Mutating an antibody Fv against a DUF2442 domain-containing protein

The starting design was an antibody Fv that sat across two mostly loop-like stretches of a DUF2442 domain-containing protein from Cyanobacteriota.

Target sequence: MKPERIVSAKAIDDNTLIVKFANLAIKKYNISKLLENPMFAMLSNPGFFRNFKIEPGGYALVWNEDIDISEYELWQNGVSCTDEEIEEYIESIHHSFGGEHDRARII

Starting design: VH: EVQLLESGPELVRLGASVKVSCKASGYTSIYDASYWVKQSHGKSLEWIGYIATYIDKISYNQKFKGKATLTVDKSSSTAFMHLNSLTSEDSAVYYCARIIQPEFNHSFQAYWGQGTSVTVSS VL: DIVMTQAAPSVPVTPGESVSISCRSSKSLVGFSGRNSLYWFLQRPGQSPQLLIYRVSTRASGVPDRFSGSGSGTAFTLRISKVEAEDVGVYYCMQSGEIPYTFGGGTKLDVK

In silico complex, binder last:
């Protein structure tokens, strides 16, 4: 099965990502199980965890040359978001493009 | 220079216990995991378990639950493995290994101790 | 448990030749971010294992570029180009995608 490409992503807390895919699906992904693999130990640092890029083409979230999470992993093991989580994520994207926004308007 | 020094060889009797130590020096990262691996003579490597100190988690291979107990003393950078109720099948070389994850852009590092030979005699 | 299989227990090689060592997993490693779940170790005679390759294809620090790793899913290969006498030893693959972490049975590089 072909994985869906990553379009956007955000850390919503110290160990959870919310990810939007090219098919418009939005999933959240908790890294706690991934942290049991020492290759991912640095992600236990919240500042490092929040500081990632989307690989060109949407194939992975990348933190450094050794640490990435594939679109396949995010798709296969991501879970559905609540309506509140989806609205909060959408507002956060709108805030980034729309300039000044009150943080309370993000759901 | 990073070094892992294991305790010396052990000759022990059936049914006894042994505690193997693994002292690390030459690094200060808090992002490490202590691994233990068994190698029976002429055989492959078997993963016993690890302690991921950065999340305070201990994980065991089910095969070694009840046989091995892993602990760490963070203040001395020393990992320990206790093997109980020894049988001839426990005769092996036991390695410790450390996965060291430096902060910021440093490469993934893995280091191994020299091995501790445990010989169980009747 | 994921079984790691190295079908060849020994591979004969003449210095200067290239060789490939195979490793197969009983379960696809793709779902574990496959780039991070497959390792290669070398154990030279009388020595501790040393890390050669992690994330399927990334060489560990200090490892010569004549060592390369490839593969995906359930099939992985370590290639050694222009084998040298110092490359003698047993090569192990290991997966760390799922507990318990498991090693292959090893492949001895028999340098003639």
């Amino acid at each position: 099965m072909k994985p869906e490409r990553i379009v956007s992503a955000k850390a919503i807390d110290d160990n959870t990502l919310i990810v939007k895919f090219a098919n418009l699906a939005i999933k959240k992904y908790n890294i706690s199980k991934l942290l049991e693999n020492p290759m991912f130990a640095m992600l236990s640092n919240p500042g490092f965890f929040r500081n990632f890029k989307i690989e060109p083409g949407g194939y992975a979230l990348v933190w450094n040359e050794d640490i990435d999470i594939s679109e396949y992993e995010l798709w296969q093991n991501g879970v559905s978001c609540t309506d509140e989580e989806i609205e909060e994520y959408i507002e956060s994207i709108h805030h980034s493009f729309g300039g000044e926004h009150d943080r309370a308007r993000i759901i | 220079e990073v070094q892992l020094l294991e305790s010396g060889p052990e000759l022990v009797r059936l049914g006894a216990s042994v505690k193997v130590s693994c002292k690390a020096s030459g690094y200060t990262s808090i992002y490490d995991a202590s691994y233990w691996v068994k190698q029976s003579h002429g055989k492959s490597l078997e993963w016993i378990g690890y302690i991921a100190t950065y999340i305070d988690k201990i994980s065991y291979n089910q095969k070694f639950k009840g046989k091995a107990t892993l602990t760490v003393d963070k203040s001395s950078s020393t990992a320990f493995m206790h093997l109980n109720s020894l049988t001839s099948e426990d005769s092996a070389v036991y390695y410790c290994a450390r996965i060291i994850q430096p902060e910021f852009n440093h490469s993934f590092q893995a280091y191994w101790g020299q091995g501790t030979s445990v010989t169980v005699s009747s | 448990d994921i079984v790691m299989t190295q079908a060849a227990p020994s591979v004969p090689v003449t210095p200067g030749e290239s060789v490939s060592i195979s490793c197969r997993s009983s379960k696809s490693l793709v779902g574990f971010s496959g780039r991070n779940s497959l390792y290669w170790f070398l154990q030279r005679p009388g020595q501790s294992p040393q890390l050669l390759i992690y994330r399927v294809s990334t060489r560990a620090s200090g490892v010569p570029d004549r060592f390369s790793g490839s593969g995906s899913g359930t099939a992985f290969t370590l290639r050694i180009s222009k084998v040298e006498a110092e490359d003698v030893g047993v090569y192990y693959c290991m997966q760390s995608g799922e507990i318990p972490y498991t090693f292959g049975g090893g492949t001895k590089l028999d340098v003639k």

All structures and binding changes were computed, not measured at the bench. Numbering runs sequentially along each chain rather than following an antibody scheme.

The heavy chain covered the target from Leu35 to Asn45, surrounding target Pro38 with its first two CDR loops. The light chain met target Met39 and offered two arginines to the acidic patch of target Glu65, Asp66 and Asp68. Each mutant was made from the best design so far and compared with it.

The first mutation was heavy-chain Tyr54 to Val, in CDR-H2. The tyrosine had rested against target Leu35, Pro38 and Ala41 and hydrogen-bonded to the Leu35 backbone. With valine introduced, the predicted verdict for binding was severe impairment, and tyrosine stayed. No reliable pose emerged, but a short, branched side chain probably could not span that surface and had no hydrogen bond to offer.

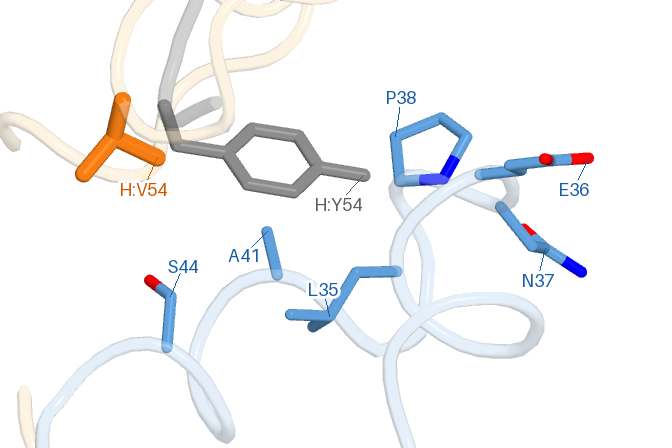
Heavy-chain Tyr54 to Val, with the old side chain gray, the new one orange, and target residues including Leu35, Pro38 and Ala41 blue. These views use one predicted model apiece and draw its polar contacts as dashes; some don't hold up in repeat predictions, and the text doesn't count them.

Light-chain Tyr54 to Trp changed a framework residue that lay against target Met39 and Asp66 and hydrogen-bonded to the latter. Predicted target engagement was sharply reduced, and the mutation was dropped. The complex could not be modelled with confidence. The bulky, rigid indole may have been unable to reproduce the polar contact with the aspartate.

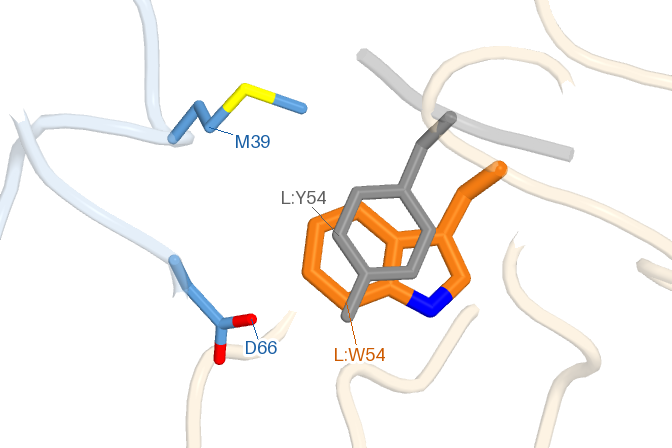
Light-chain Tyr54 to Trp, with target Met39 and Asp66.

Light-chain Phe32 to Met replaced a CDR-L1 ring that only grazed target Glu73. Predicted binding was on par with the best design so far, and phenylalanine stayed. Methionine grazed the same residue, while light-chain Arg55 lost its packing against target Met39. The position apparently contributed little in this pose.

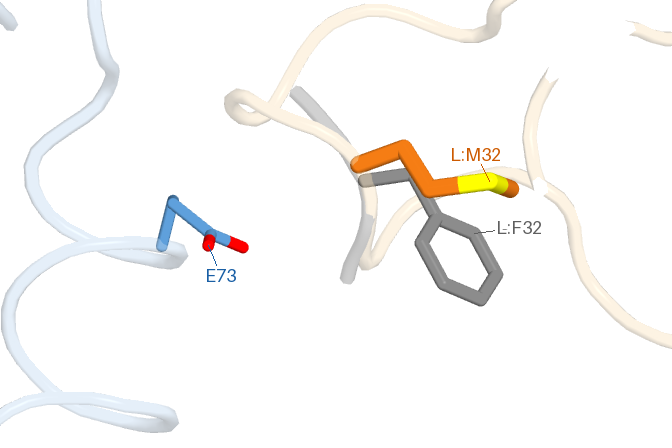
Light-chain Phe32 to Met, with target Glu73.

Light-chain Tyr39 to Trp was logged next, at a CDR-L1 position in faint contact with target Met39. Computed affinity was maintained, and the mutation was not kept. Tryptophan settled against that methionine, but heavy-chain Tyr54 lost contact with target Pro38, perhaps offsetting the gain.

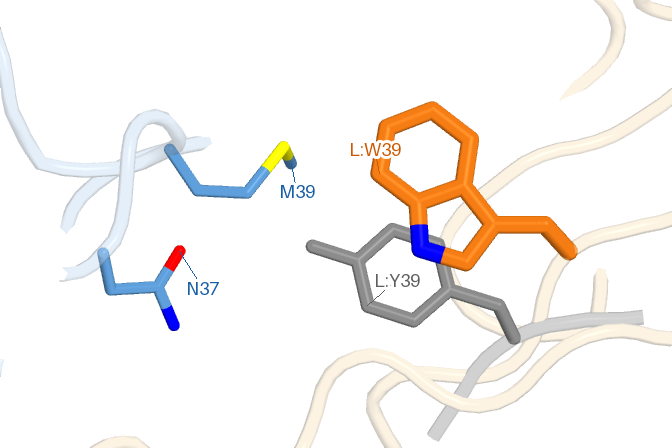
Light-chain Tyr39 to Trp, with target Asn37 and Met39.

Light-chain Gly34 to Thr added a side chain where CDR-L1 had no persistent target contact. The mutation was predicted to stabilize the complex and was carried forward. Threonine hydrogen-bonded to target Asp68 through both backbone and side chain, and sat against target Asp68 and Ser70. Light-chain Arg35 traded its salt bridge with target Asp68 for a hydrogen bond to the target Glu65 backbone, and the light-chain Ser96 backbone bonded to target Asn37. A small hydroxyl-bearing residue likely suited this polar strand and helped anchor the loop.

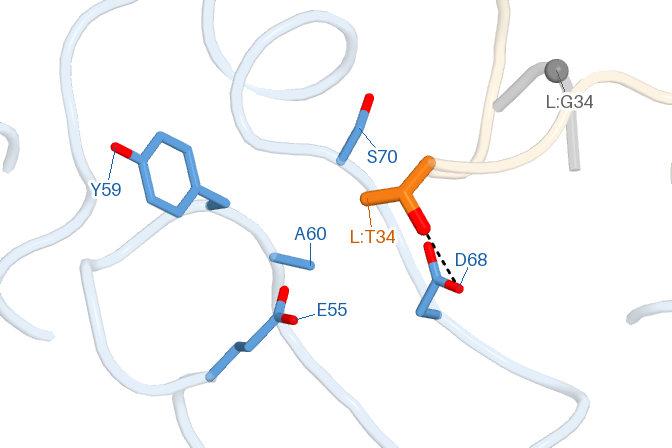
Light-chain Gly34 to Thr near target Asp68 and Ser70, with the old binder laid onto the new pose.

Heavy-chain Lys57 to Ile altered a CDR-H2 residue that leaned on target Glu36 and formed a salt bridge with it. The predicted verdict for binding was essentially no change, and lysine stayed. Isoleucine made no lasting contact, suggesting that the salt bridge was dispensable, as exposed ones often are.

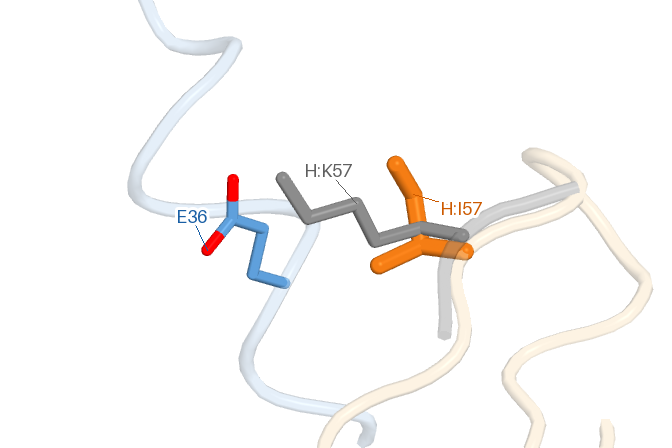
Heavy-chain Lys57 to Ile, with target Glu36.

Heavy-chain Ser107 to Thr added a methyl group to a CDR-H3 residue that brushed target Asp66. Modelled engagement was comparable to the best design so far, and serine was retained. Threonine made the same marginal contact, so the methyl seemingly found nothing to grip.

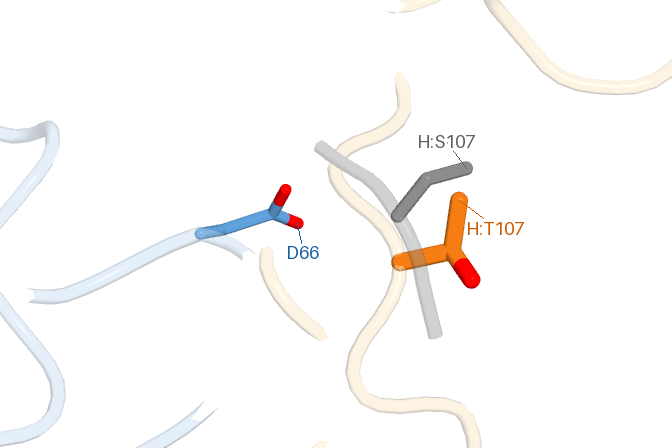
Heavy-chain Ser107 to Thr, with target Asp66.

Light-chain Ser96 to Met changed the CDR-L3 residue whose backbone hydrogen-bonded to target Asn37. Expected binding was about level, and the mutant was set aside. The bond survived, presumably because it did not depend on the side chain, although light-chain Arg55 lost its salt bridge with target Asp68.

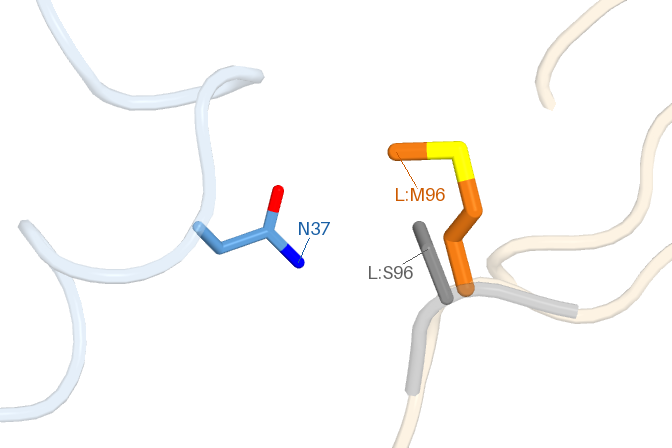
Light-chain Ser96 to Met, with target Asn37.

The next entry was light-chain Ser33 to Arg, at a CDR-L1 residue resting on target Asp68. Predicted affinity worsened greatly, and serine stayed. Arginine contacted target Glu73 and bonded to it through its own backbone, but placed its positive charge near target Lys33. Light-chain Val30 came away from target Tyr72, and light-chain Phe32 from target Leu34 and Phe40, although light-chain Arg35 regained its salt bridge with target Asp68. Repulsion and lost hydrophobic packing probably outweighed the new polar contacts.

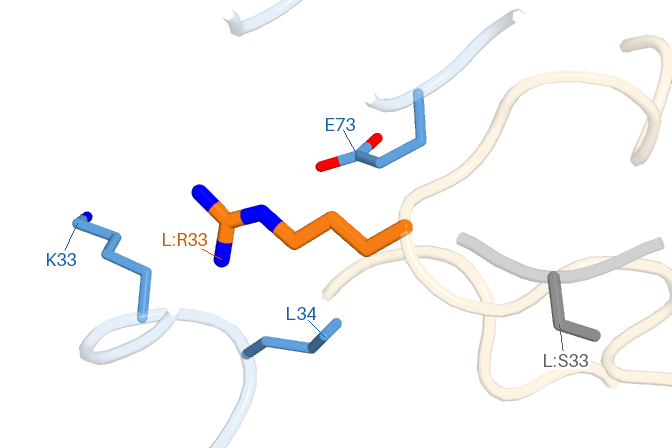
Light-chain Ser33 to Arg near target Lys33, Leu34 and Glu73, with the old binder laid onto the new pose.

Heavy-chain Phe104 to Tyr added a hydroxyl to a CDR-H3 ring with no consistent target contact. It left the predicted stability of the complex about unchanged and was not adopted. Tyrosine found no steady partner either, which may explain the indifference.

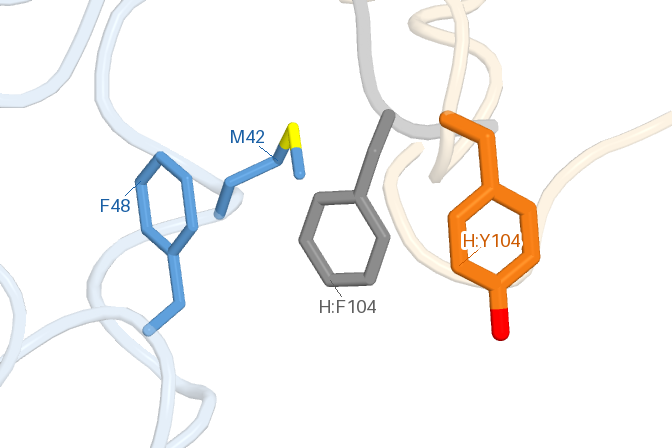
Heavy-chain Phe104 to Tyr, with target Met42 and Phe48.

Heavy-chain Ala52 to Leu enlarged a CDR-H2 residue that had no stable contact with the target. With leucine introduced, the predicted verdict for binding was improvement, and it joined light-chain Thr34 in the best design so far. Leucine reached target Glu36 and Pro38, while heavy-chain Tyr54 gave up its contact with that proline. The heavy-chain Phe108 backbone also gained a hydrogen bond to target Asp66. The longer nonpolar side chain probably filled a gap beside the proline ring.

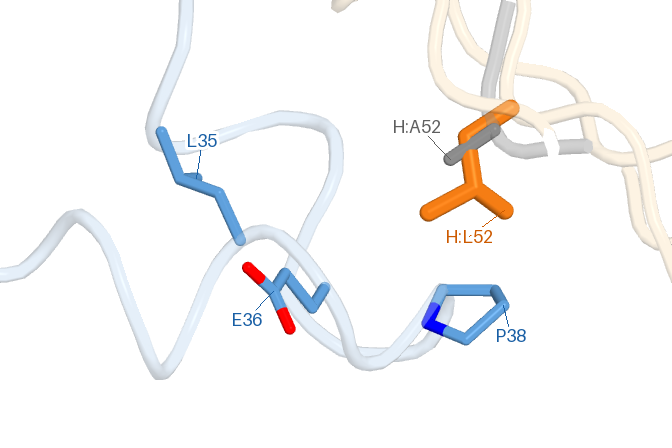
Heavy-chain Ala52 to Leu, with target Leu35, Glu36 and Pro38.

Heavy-chain Gln101 to Tyr replaced a CDR-H3 residue lying against target Met42. Predicted engagement was comparable, and glutamine stayed. Tyrosine touched target Met39, Met42 and Ile67 and hydrogen-bonded to the Met39 backbone. However, heavy-chain Tyr50 lost target Pro38, and heavy-chain Phe104 lost contacts it had by then made with target Met42 and Phe48. Gains and losses plausibly cancelled.

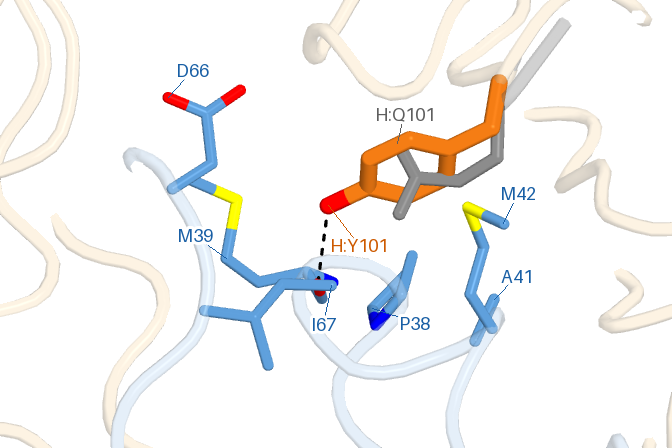
Heavy-chain Gln101 to Tyr, with target Met39, Met42 and Ile67.

Light-chain Tyr54 to Arg revisited the framework tyrosine that touched target Met39 and hydrogen-bonded to target Asp66. Computed binding was on par with the best design so far, and tyrosine was retained. Arginine formed salt bridges with target Glu65 and Asp66. Among other shifts, CDR-L1 gained contacts with target Phe40, Ser70 and Glu73 but lost target Leu34, and the heavy chain shed some packing. Unlike tryptophan, a flexible cation could apparently serve this acidic patch about as well as tyrosine.

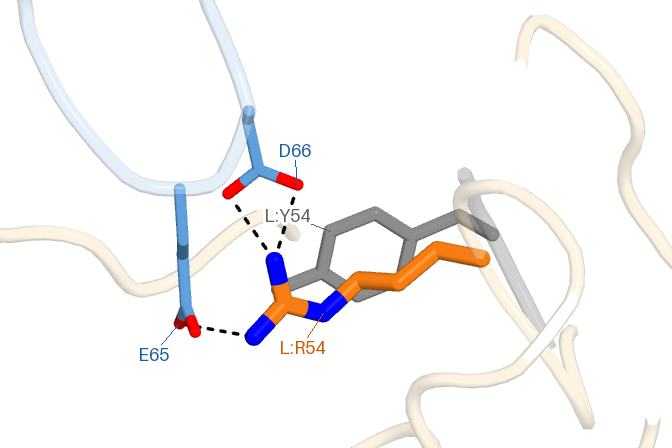
Light-chain Tyr54 to Arg near target Glu65 and Asp66, with the old binder laid onto the new pose.

Heavy-chain Leu52 to Asn was logged at the leucine seated on target Glu36 and Pro38. Predicted affinity fell steeply, and leucine stayed. There was no trustworthy pose to inspect. Because asparagine is close to leucine in size, the result suggested that this site needed nonpolar character as well as reach.

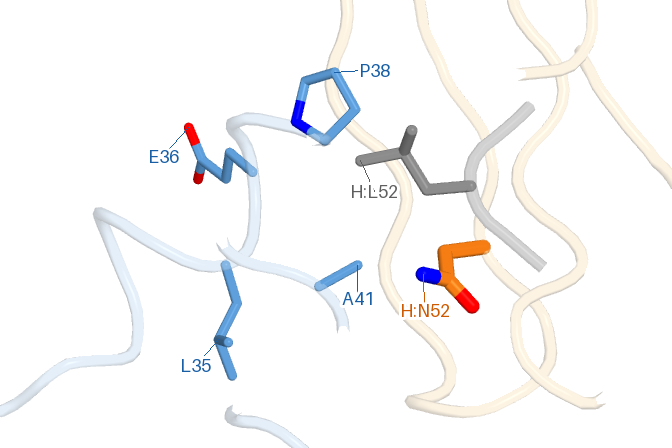
Heavy-chain Leu52 to Asn, with target Glu36 and Pro38.

Light-chain Ser37 to Leu changed a CDR-L1 residue that skimmed target Asn37. The mutation was predicted to stabilize the complex and was kept. Leucine nestled against target Phe40, and light-chain Ser96 added a side-chain hydrogen bond to target Asn37, while heavy-chain Phe104 left target Met42 and Phe48. Covering the aromatic ring of target Phe40 likely provided the benefit.

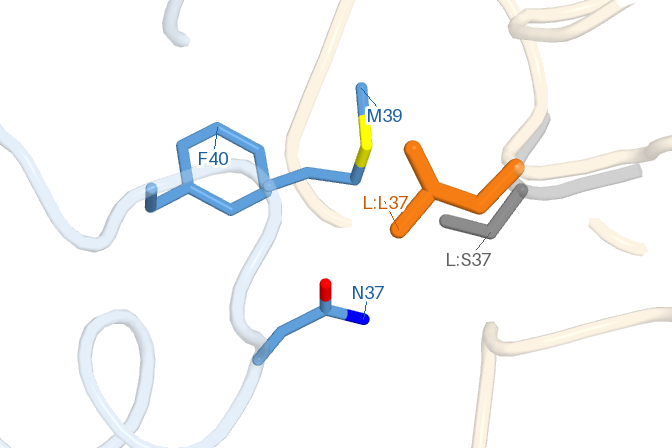
Light-chain Ser37 to Leu, with target Asn37, Met39 and Phe40.

The best design overall combined light-chain Gly34 to Thr, heavy-chain Ala52 to Leu and light-chain Ser37 to Leu. Its predicted binding was far better than the starting design's, and its interface was modelled with confidence.

Final design: VH: EVQLLESGPELVRLGASVKVSCKASGYTSIYDASYWVKQSHGKSLEWIGYILTYIDKISYNQKFKGKATLTVDKSSSTAFMHLNSLTSEDSAVYYCARIIQPEFNHSFQAYWGQGTSVTVSS VL: DIVMTQAAPSVPVTPGESVSISCRSSKSLVGFSTRNLLYWFLQRPGQSPQLLIYRVSTRASGVPDRFSGSGSGTAFTLRISKVEAEDVGVYYCMQSGEIPYTFGGGTKLDVK

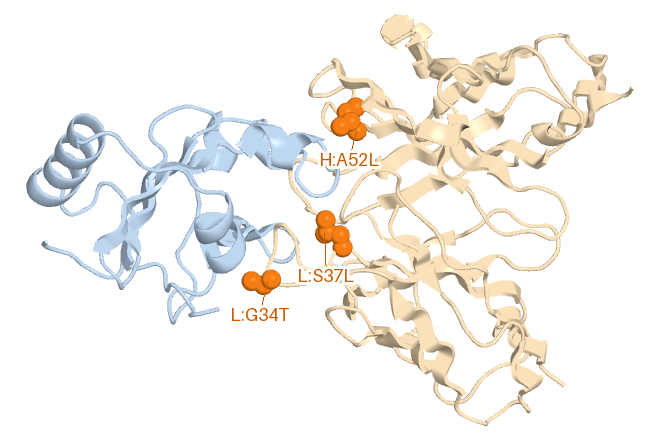
The final complex, with the target pale blue, the binder pale orange, and side chains that differ from the start as orange spheres.

The predictions favored nonpolar cover over target Pro38, Met39 and Phe40, with leucines at heavy-chain 52 and light-chain 37, and tyrosine at heavy-chain 54 reaching the target Leu35 backbone. Along the acidic stretch, they favored a small hydrogen-bonding threonine at light-chain 34 for target Asp68, and either tyrosine or arginine at light-chain 54 for target Asp66. They disfavored valine at heavy-chain 54, polar asparagine at heavy-chain 52, bulky tryptophan at light-chain 54, and arginine at light-chain 33 near target Lys33. Extra contacts alone did not ensure better predicted binding, particularly when packing was lost elsewhere.